# Side-chain chemistry of a nanobody interface with an anti-sigma factor antagonist

A binder at this site had to reconcile opposing chemical demands: exposed hydrophobic side chains favor burial, whereas the charged groups and bare backbone around them need polar partners when water is displaced. The target was the anti-sigma B factor antagonist/stage II sporulation protein AA from Lachnospiraceae, and the binder was a 123-residue nanobody. All structures and binding changes described here were predicted by computation rather than observed.

Target sequence: MVITKSLNGTEETFKVEGRLDTLAAPALLDELEQMDDHVDSVVFDFSELEYISSMGLRALVIASKKVNGALVIKNVSPRIMSILSTTGLDNTIRIE

Starting nanobody: QVQLVESGGGLAQAGGSLRLSCAASGRTFGLYSYAWFRQPPGKEREFVAAGEWSRDNTYYADSVKGRFTISRDNAKNTVYLQMNSLKPEDTAVYYCAASAPPPGDSNEEEVYWGQGTQVTVSS

In silico complex, binder last:
């Protein structure tokens, strides 16, 4: 898994490539814990995301809570969309 | 199945060093990720470091950055944790972990854990 961060004003974008698996999810959680207090919105770019574990899904929920729901997931593949829909997260997190 | 066996734990002094090893055996082809976790006395298991078998990227918990180095030797199917500038707070059972695809399904994950090795750092 590779995480690329960029900050534009108060919006932080996390591009996640490869497998957000059980062993990699803590790295994303640590990045979210270190997020600047001035960040008020988050974008996840999943254009190169191949897999997401239950622990990875938990990281999305934590990120959403940290920004009071001002979170969007972009470029979701059909496989990742199926996972989000099956778990109901597509009803609580904006997907573009 | 993948079997993981940790070694190299023991007693160290504060400021000292230890190197942990994790030997992988069994179905060691196509592994995705490797990691070290630790369980301090009376606490939950916590993340230490992770890497990928096919890429040279690594991640560290903030508490160990700059002191610990995770690495691998693909020829030996072995993962290492070099632990420098040890602190009493590093006292824990250290666990090696690996993730791999289940047989016939490269879109899923199975996670394998070692038995753990004790690290004790005295002041």
């Amino acid at each position: 898994m590779v995480i690329t961060k960029s900050l534009n004003g108060t919006e932080e974008t996390f591009k996640v490539e490869g497998r957000l698996d059980t062993l990699a999810a803590p790295a994303l959680l640590d990045e979210l814990e270190q997020m600047d207090d001035h960040v008020d919105s988050v974008v996840f770019d999943f254009s190169e995301l191949e897999y997401i574990s239950s622990m990875g899904l938990r990281a999305l929920v934590i990120a959403s809570k940290k920004v009071n729901g001002a979170l969007v997931i972009k470029n979701v593949s059909p496989r990742i969309m199926s996972i989000l829909s099956t778990t109901g997260l597509d009803n609580t997190i904006r997907i573009e | 199945q993948v079997q993981l066996v940790e070694s190299g734990g023991g007693l160290a002094q504060a400021g000292g060093s230890l190197r942990l090893s994790c030997a992988a055996s069994g179905r060691t082809f196509g592994l995705y990720s490797y990691a070290w976790f630790r369980q301090p006395p009376g606490k939950e298991r916590e993340f230490v470091a992770a890497g990928e078998w096919s890429r040279d990227n690594t991640y560290y918990a903030d508490s160990v950055k700059g002191r610990f180095t995770i690495s691998r030797d693909n020829a030996k199917n072995t993962v290492y944790l070099q632990m420098n500038s040890l602190k009493p707070e590093d006292t824990a059972v250290y666990y090696c972990a690996a993730s791999a695809p289940p047989p016939g399904d490269s879109n899923e994950e199975e996670v394998y854990w070692g038995q753990g090795t004790q690290v004790t750092v005295s002041s």

Residues were numbered sequentially along each chain, not by an antibody scheme. The nanobody initially met the target's Leu23 with CDR1, CDR3 and framework residues, its N-terminus with CDR2, and its Asp21, Thr22 and Tyr51 with CDR3. In each round a script made swaps in the best design so far, called the parent.

## 1. E52Q

The binder's Glu52, in CDR2, lay against target Met1 and hydrogen-bonded to its backbone. The E52Q variant showed improved predicted binding and became the parent. Gln52 kept these contacts and added a hydrogen bond to the backbone of target Arg19. An amide can donate hydrogen bonds where a carboxylate only accepts them, which probably suited this exposed backbone.

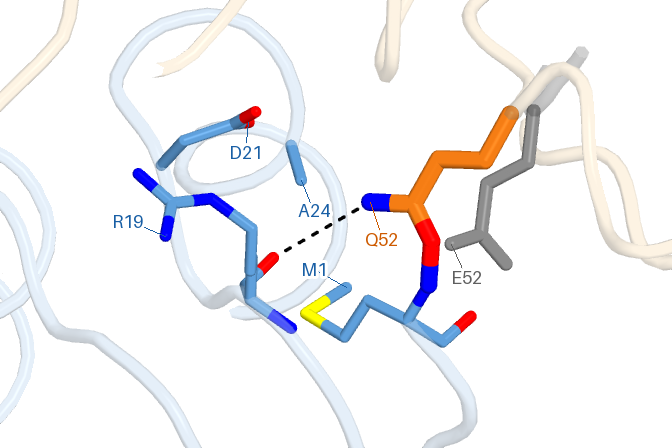
E52Q beside target Met1, Arg19, Asp21 and Ala24, with the old side chain gray, the new one orange and target residues blue. Throughout, dashed lines are the polar contacts of just the one model drawn; some don't hold up in repeat predictions, and the text doesn't count them.

## 2. Y59F and A97Y

In the binder, Tyr59 of CDR2 bonded to the backbone of target Met1 and Ile3 and touched Met1 and Ala27, while Ala97 of CDR3 met target Leu23. Once both swaps were made, the binder was predicted to grip far more loosely than the parent, which was kept. The pose shifted, Phe59 only grazed target Met1 and Ala24, and Tyr97 stayed against Leu23. The missing hydroxyl, crowding at position 97, or both could have been responsible.

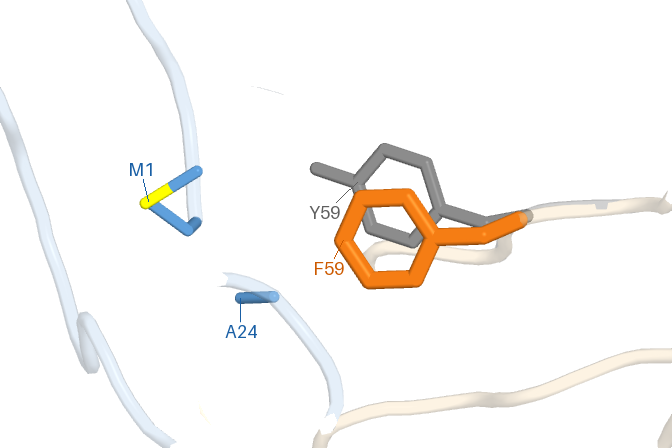
Y59F near target Met1 and Ala24, with the old binder laid onto the new pose.

## 3. N107I and E109D

Both swaps lay in CDR3. Binder Asn107 touched target Arg79, while binder Glu109 hydrogen-bonded to target Thr22, contacted Tyr51 and sat near the like-charged Asp21. The doubly swapped form gripped more tightly in the prediction and became the parent.

Ile107 settled against target Ser53, Ser54, Leu57 and Ile83, with a backbone-to-backbone bond to Ser54. Asp109 kept the Thr22 bonds, although it remained near Asp21, and binder Asp105 gained a salt bridge to target Arg79. Hydrophobic burial and a shorter acid may both have helped, but their contributions were not separated.

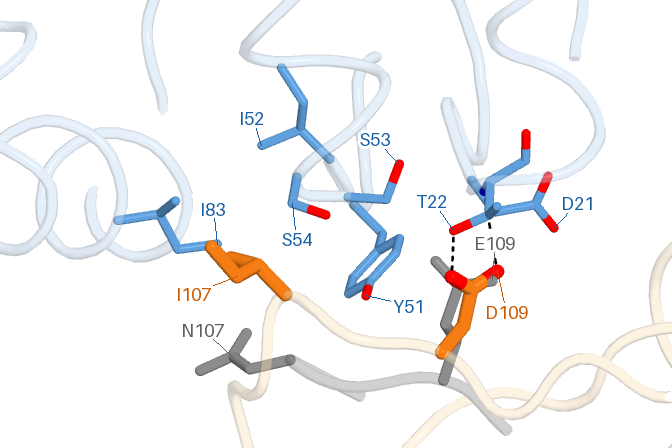
N107I and E109D among target Asp21, Thr22, Tyr51, Ile52, Ser53, Ser54 and Ile83.

## 4. Y59D and D109T

Binder Tyr59 spanned target Met1, Ile3 and Ala27, and binder Asp109 bonded to the side chain and backbone of target Thr22. The variant showed greatly reduced predicted binding and was discarded. It adopted a different pose, with Asp59 on target Met55 and Thr109 by target Met1 and Ala24. Altering anchors in separate loops together probably left too little to hold the original orientation.

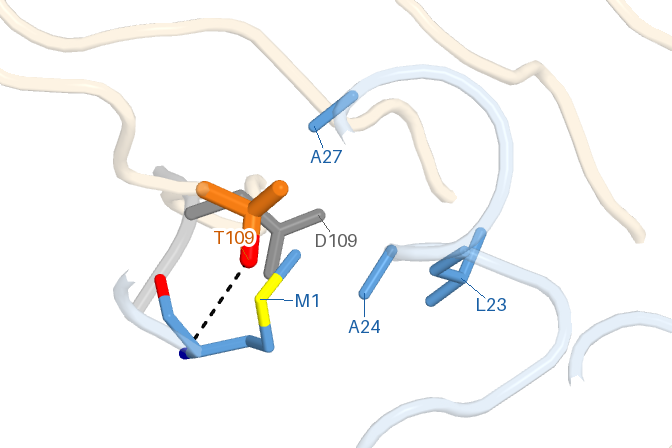
D109T near target Met1, Leu23, Ala24 and Ala27, with the old binder laid onto the new pose.

## 5. Y34K and Y59S

Binder Tyr34, in CDR1, only brushed target Leu23, whereas binder Tyr59 bonded to the backbone of target Met1 and Ile3. With both replaced, the expected grip was far looser, so the parent stood. Lys34 found no stable partner, and Ser59 scarcely reached target Met1 and Ala27. Serine's hydroxyl presumably could not serve without tyrosine's reach and ring, although Lys34 might also have disturbed the nanobody itself.

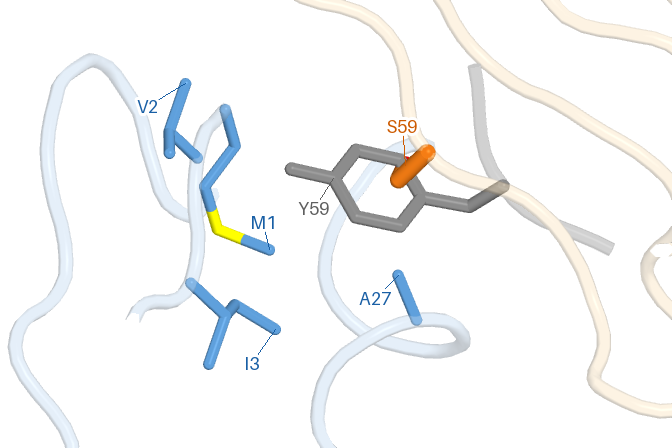
Y59S beside target Met1, Val2, Ile3 and Ala27.

## 6. A35L and R55Y

The binder's Ala35 rested on target Leu23, and its Arg55, in CDR2, on target Met1 and Val2. This form was predicted to grip much less tightly and was dropped. Leu35 still met Leu23, but Tyr55 made only glancing contact with target Glu50, and binder Asn57 lost its bond to target Met1. Extra bulk at position 35 and the loss of a flexible cation were both plausible causes.

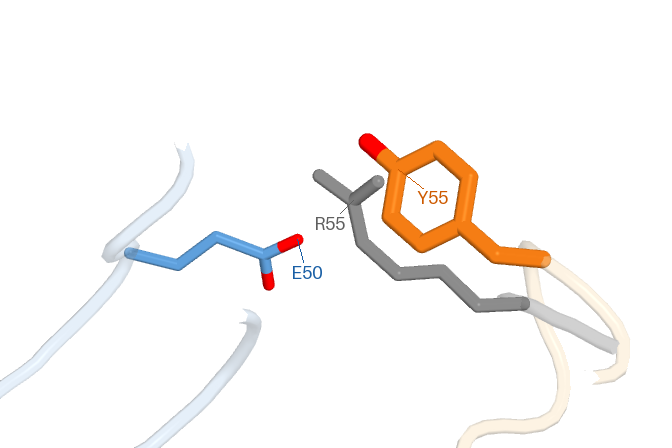
R55Y near target Glu50, with the old binder laid onto the new pose.

## 7. N57L

Binder Asn57, in CDR2, hydrogen-bonded to the backbone of target Met1. The N57L variant showed reduced predicted binding and was not retained. Leu57 lay against target Met1, Val2 and Glu17, while binder Arg55 moved to a salt bridge with target Glu50. Both Asn57's bond to Met1 and that of binder Tyr59 disappeared, and in this parent the new packing apparently did not repay their loss.

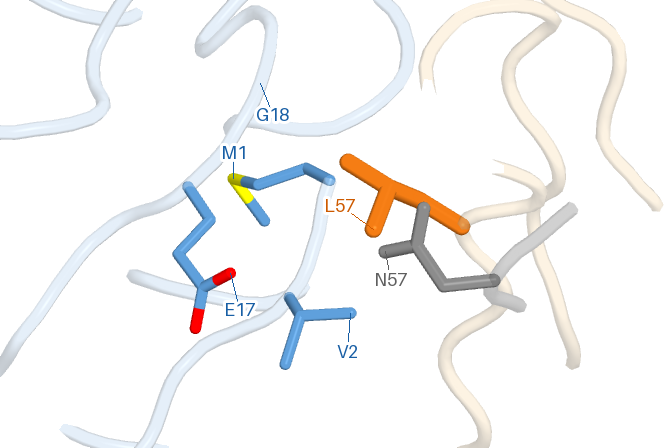
N57L near target Met1, Val2, Glu17 and Gly18, with the old binder laid onto the new pose.

## 8. V111Q

Binder Val111, in CDR3, sat against target Thr22. Once V111Q was made, the modelled grip was looser than that of the parent, which remained in place. Gln111 touched target Thr22 and Leu23 but made no hydrogen bond to either. Placing an amide against this largely nonpolar surface probably cost hydration without compensation.

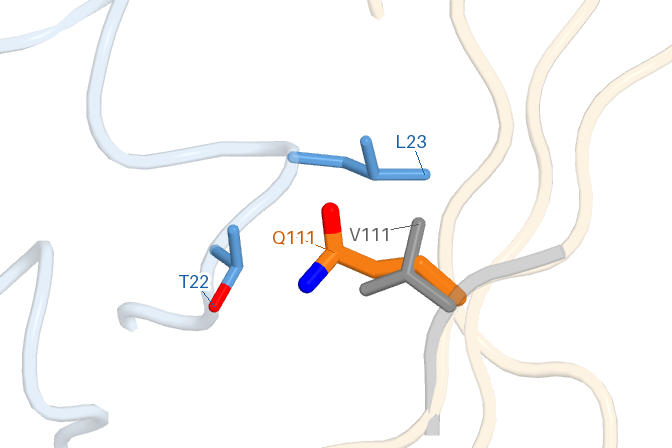
V111Q beside target Thr22 and Leu23.

## 9. Y32F and D109W

Binder Tyr32, in CDR1, leaned on target Arg19, and binder Asp109 was bonded to target Thr22. The form with both swaps gripped far less tightly in the prediction and was set aside. No reliable pose emerged, so new contacts could not be assigned. A bulky indole seemed unlikely to replace the carboxylate at Thr22, but Y32F could not be excluded as a cause.

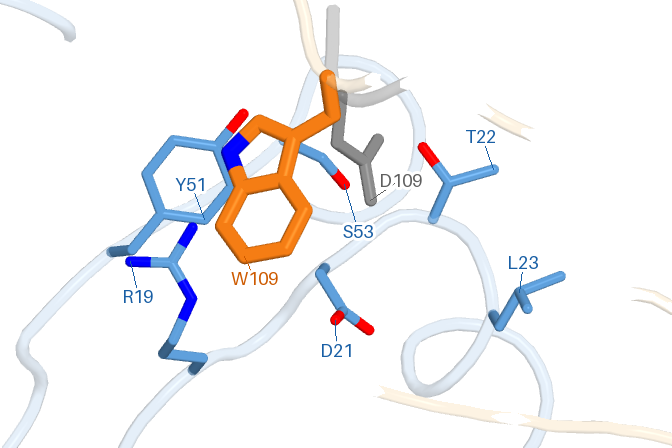
D109W near target Arg19, Asp21, Thr22, Leu23, Tyr51 and Ser53, with the variant laid onto the earlier design's pose.

## 10. S106G and D109E

The backbone of binder Ser106 bonded to target Tyr51, and binder Asp109 held target Thr22. The variant showed sharply reduced predicted binding, leaving the parent unchanged. Glu109 kept the Thr22 bonds but pressed against target Asp21 and Tyr51. Gly106 hardly touched target Arg79, whose salt bridge with binder Asp105 was lost. Glycine may have loosened CDR3, and the longer acid may have aggravated repulsion from Asp21.

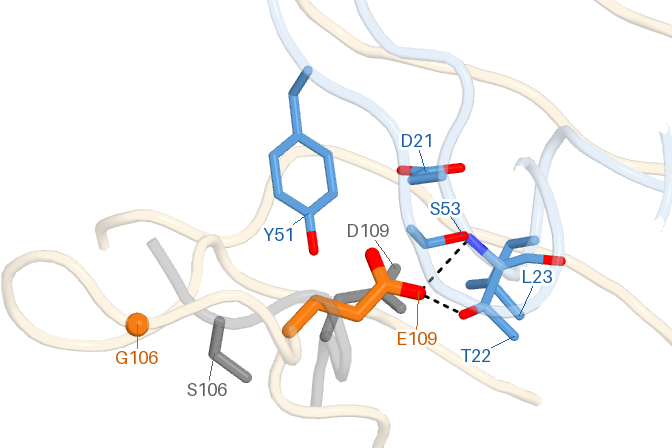
S106G and D109E near target Asp21, Thr22, Leu23, Tyr51 and Ser53.

## 11. N57W and I107S

Binder Asn57 bonded to the backbone of target Met1, while binder Ile107 covered target Ser53, Ser54, Leu57 and Ile83. After both swaps, the binder was expected to grip about as tightly as the parent, which was kept. Trp57 preserved the Met1 bond and spread over target Met1, Ala24 and Ala27. Ser107 retained the backbone bond to Ser54 and added one to target Tyr51, but gave up Leu57 and Ile83. Either a gain offset a loss or neither swap mattered much.

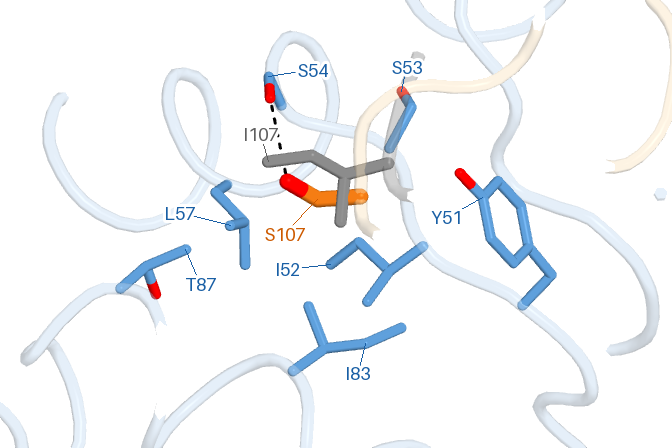
I107S among target Tyr51, Ile52, Ser53, Ser54, Leu57, Ile83 and Thr87.

## 12. S33F and A98L

Binder Ser33 bonded to target Asp21 and touched Leu23, which binder Ala98 only skimmed. This form gripped about as tightly in the prediction and did not replace the parent. Phe33 exchanged the hydrogen bond for packing against target Met1, Leu23 and Ala24, while Leu98 remained peripheral. Binder Tyr32 gained bonds to the target backbone as binder Gln52 lost its bond to Arg19, suggesting that gains and losses balanced.

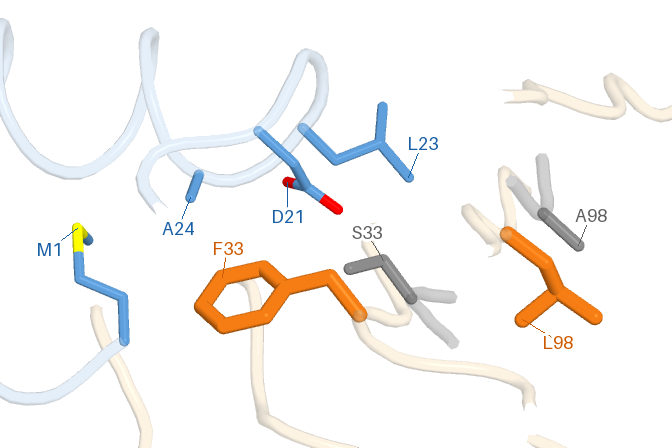
S33F and A98L near target Met1, Asp21, Leu23 and Ala24.

## 13. Y32D and N57L

Binder Tyr32 lay against target Arg19, and binder Asn57 bonded to target Met1. The variant showed improved predicted binding and became the parent. Asp32 made little contact with Arg19, against which binder Gln52 now packed. Leu57 covered target Met1, Val2 and Glu17, and binder Arg55 formed a salt bridge with target Glu50.

Because N57L alone had been unfavorable in round 7, Y32D made the difference in the presence of Leu57. Its own sparse contacts did not explain this, although removing the ring or placing a negative charge near Arg19 may have helped.

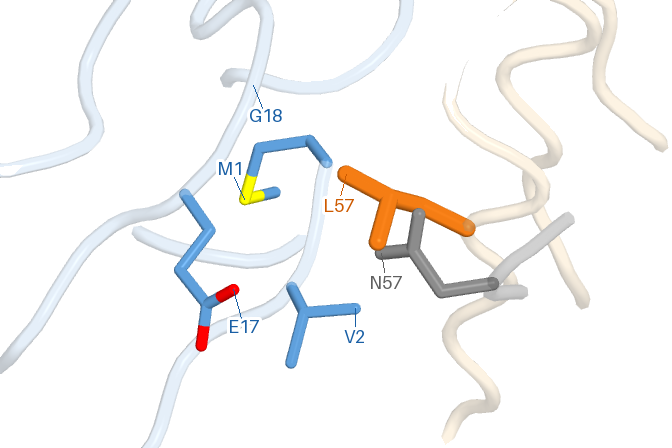
N57L near target Met1, Val2, Glu17 and Gly18, with the old binder laid onto the new pose.

## 14. Y59K

Binder Tyr59 now rested on target Val2, Ile3 and Ala27 and hydrogen-bonded to Glu31. Once Y59K was made, the predicted grip was looser, and the parent was retained. Lys59 still reached Ile3 and Ala27 and formed a salt bridge with Glu31, but no longer covered Val2. The ion pair was probably worth less than the broad, rigid ring it replaced.

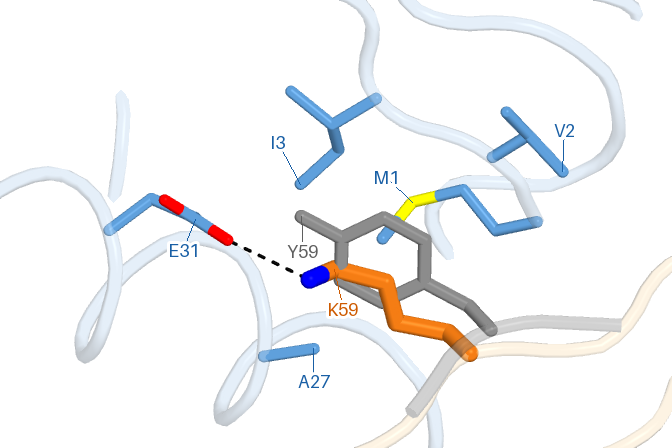
Y59K beside target Met1, Val2, Ile3, Ala27 and Glu31.

## 15. S33T and L57E

Binder Ser33 bonded to target Asp21, and binder Leu57 covered target Met1, Val2 and Glu17. The resulting form was computed to grip less tightly and was dropped. Thr33 kept the bond and added contact with target Leu23. Glu57 bonded to the Met1 backbone but left Glu17, possibly through charge repulsion, although the effects of the two swaps could not be separated.

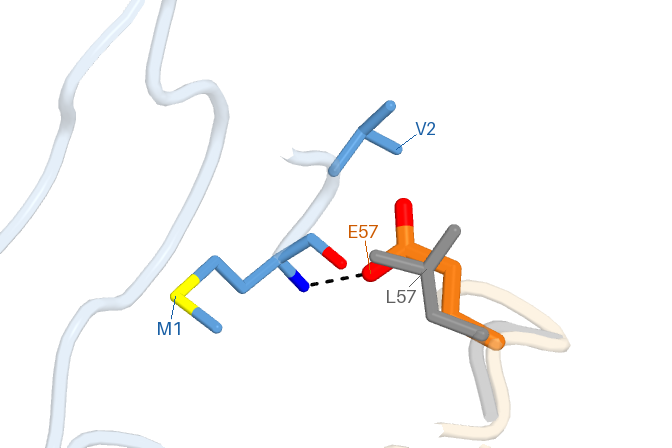
L57E near target Met1 and Val2, with the old binder laid onto the new pose.

## 16. L57I

Binder Leu57 again began against target Met1, Val2 and Glu17. The L57I variant showed greatly reduced predicted binding and was discarded. Ile57 retained Met1 and Val2 but missed Glu17, and binder Tyr59 lost its packing on target Val2 and Ile3. Since these side chains are isomers, shape was the likely cause: branching nearer the backbone may have disturbed the fit of CDR2.

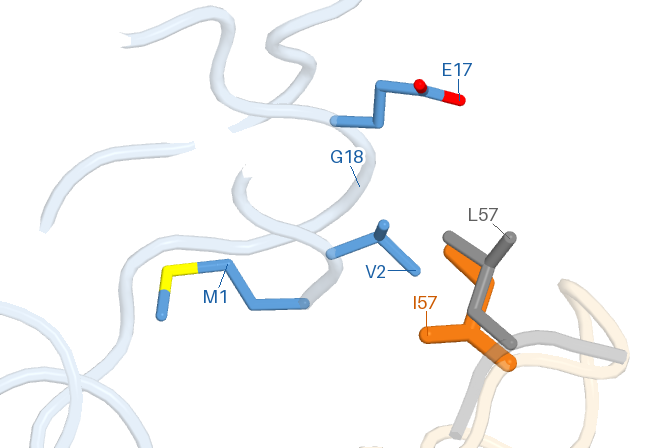
L57I beside target Met1, Val2, Glu17 and Gly18.

## 17. Y59N and S99D

Binder Tyr59 contacted target Val2, Ile3, Ala27 and Glu31, while binder Ser99, in CDR3, lay at the edge of target Asp21 and Leu23. With both swaps, the expected grip was far looser, so the parent stood. Asn59 only grazed target Met1 and Ala27. Asp99 bonded to the backbone of target Thr22 but brought another negative charge close to Asp21. Lost ring packing and added repulsion could each have contributed.

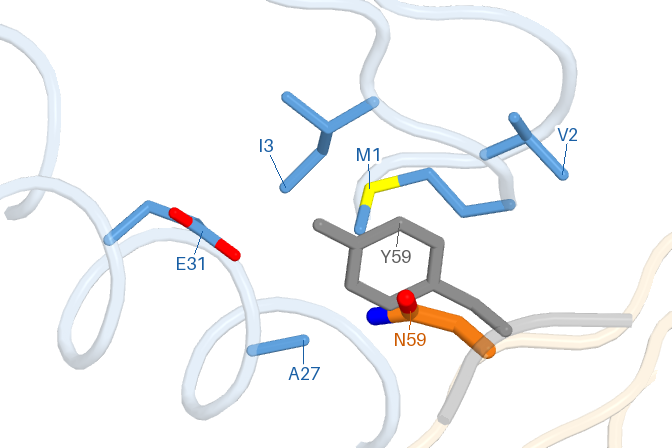
Y59N beside target Met1, Val2, Ile3, Ala27 and Glu31.

## 18. R55G and L57N

Binder Arg55 formed salt bridges with target Glu48 and Glu50, and binder Leu57 covered target Met1, Val2 and Glu17. This form gripped much less tightly in the prediction and was not kept. Gly55 had no lasting contact, Asn57 scarcely met Met1 and Val2, and binder Tyr59 lost target Val2 and Glu31. CDR2 appeared to have lost electrostatic and hydrophobic support together.

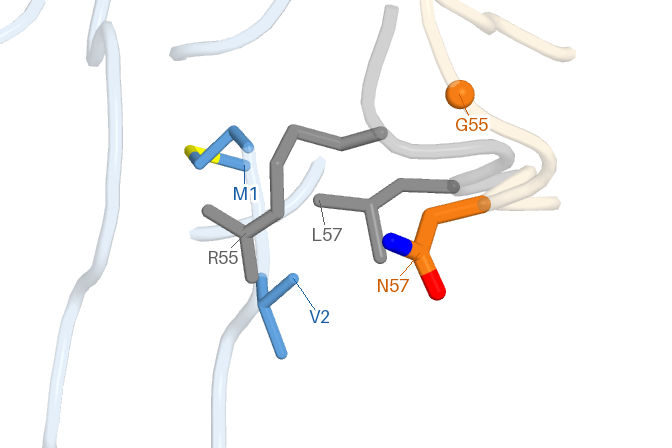
R55G and L57N near target Met1 and Val2, with the old binder laid onto the new pose.

## 19. The design and the preferences of the site

The best design came from round 13 and carried Y32D, E52Q, N57L, N107I and E109D. It was predicted to bind far better than the starting nanobody, with a confidently modelled interface.

Final nanobody: QVQLVESGGGLAQAGGSLRLSCAASGRTFGLDSYAWFRQPPGKEREFVAAGQWSRDLTYYADSVKGRFTISRDNAKNTVYLQMNSLKPEDTAVYYCAASAPPPGDSIEDEVYWGQGTQVTVSS

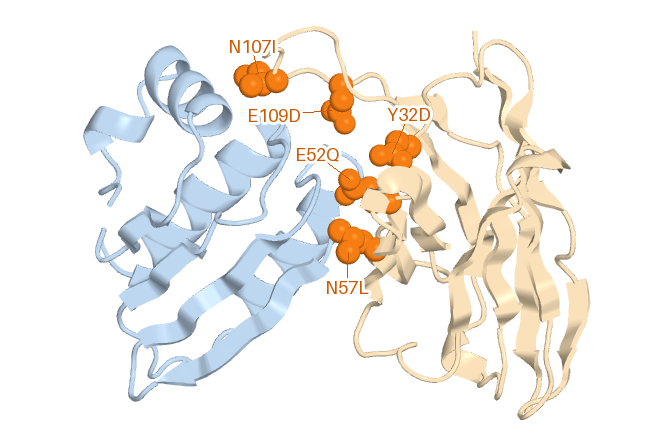
The whole final complex, with the target pale blue, the binder pale orange and side chains that differ from the start as orange spheres.

In CDR2, the predictions favored Gln52 as an amide partner for the target backbone at Met1 and Arg19, and Tyr59 as a ring over target Val2, Ile3 and Ala27 with a hydroxyl for Glu31. Every variant lacking that tyrosine fared worse, although only Y59K was tested alone. Leu57 suited the target's N-terminus when accompanied by binder Asp32, and the cationic Arg55 complemented target Glu48 and Glu50.

Elsewhere, the favored design surrounded target Leu23 with nonpolar Ala35, Phe37, Ala97 and Val111, and offered Ser33 to target Asp21. In CDR3, it used a short acid, Asp109, at target Thr22, paired Asp105 with target Arg79, and placed Ile107 against target Ser53, Ser54 and Leu57. The need for a hydrophobe there remained uncertain, since Ser107 was tolerated alongside Trp57.

The predictions argued against isoleucine at binder position 57, lysine at 59 and glutamine at 111. Less directly, because these swaps came in pairs, they discouraged bulk at 35, 97 or 109, glycine at 55 or 106, and more acid pressed against target Asp21.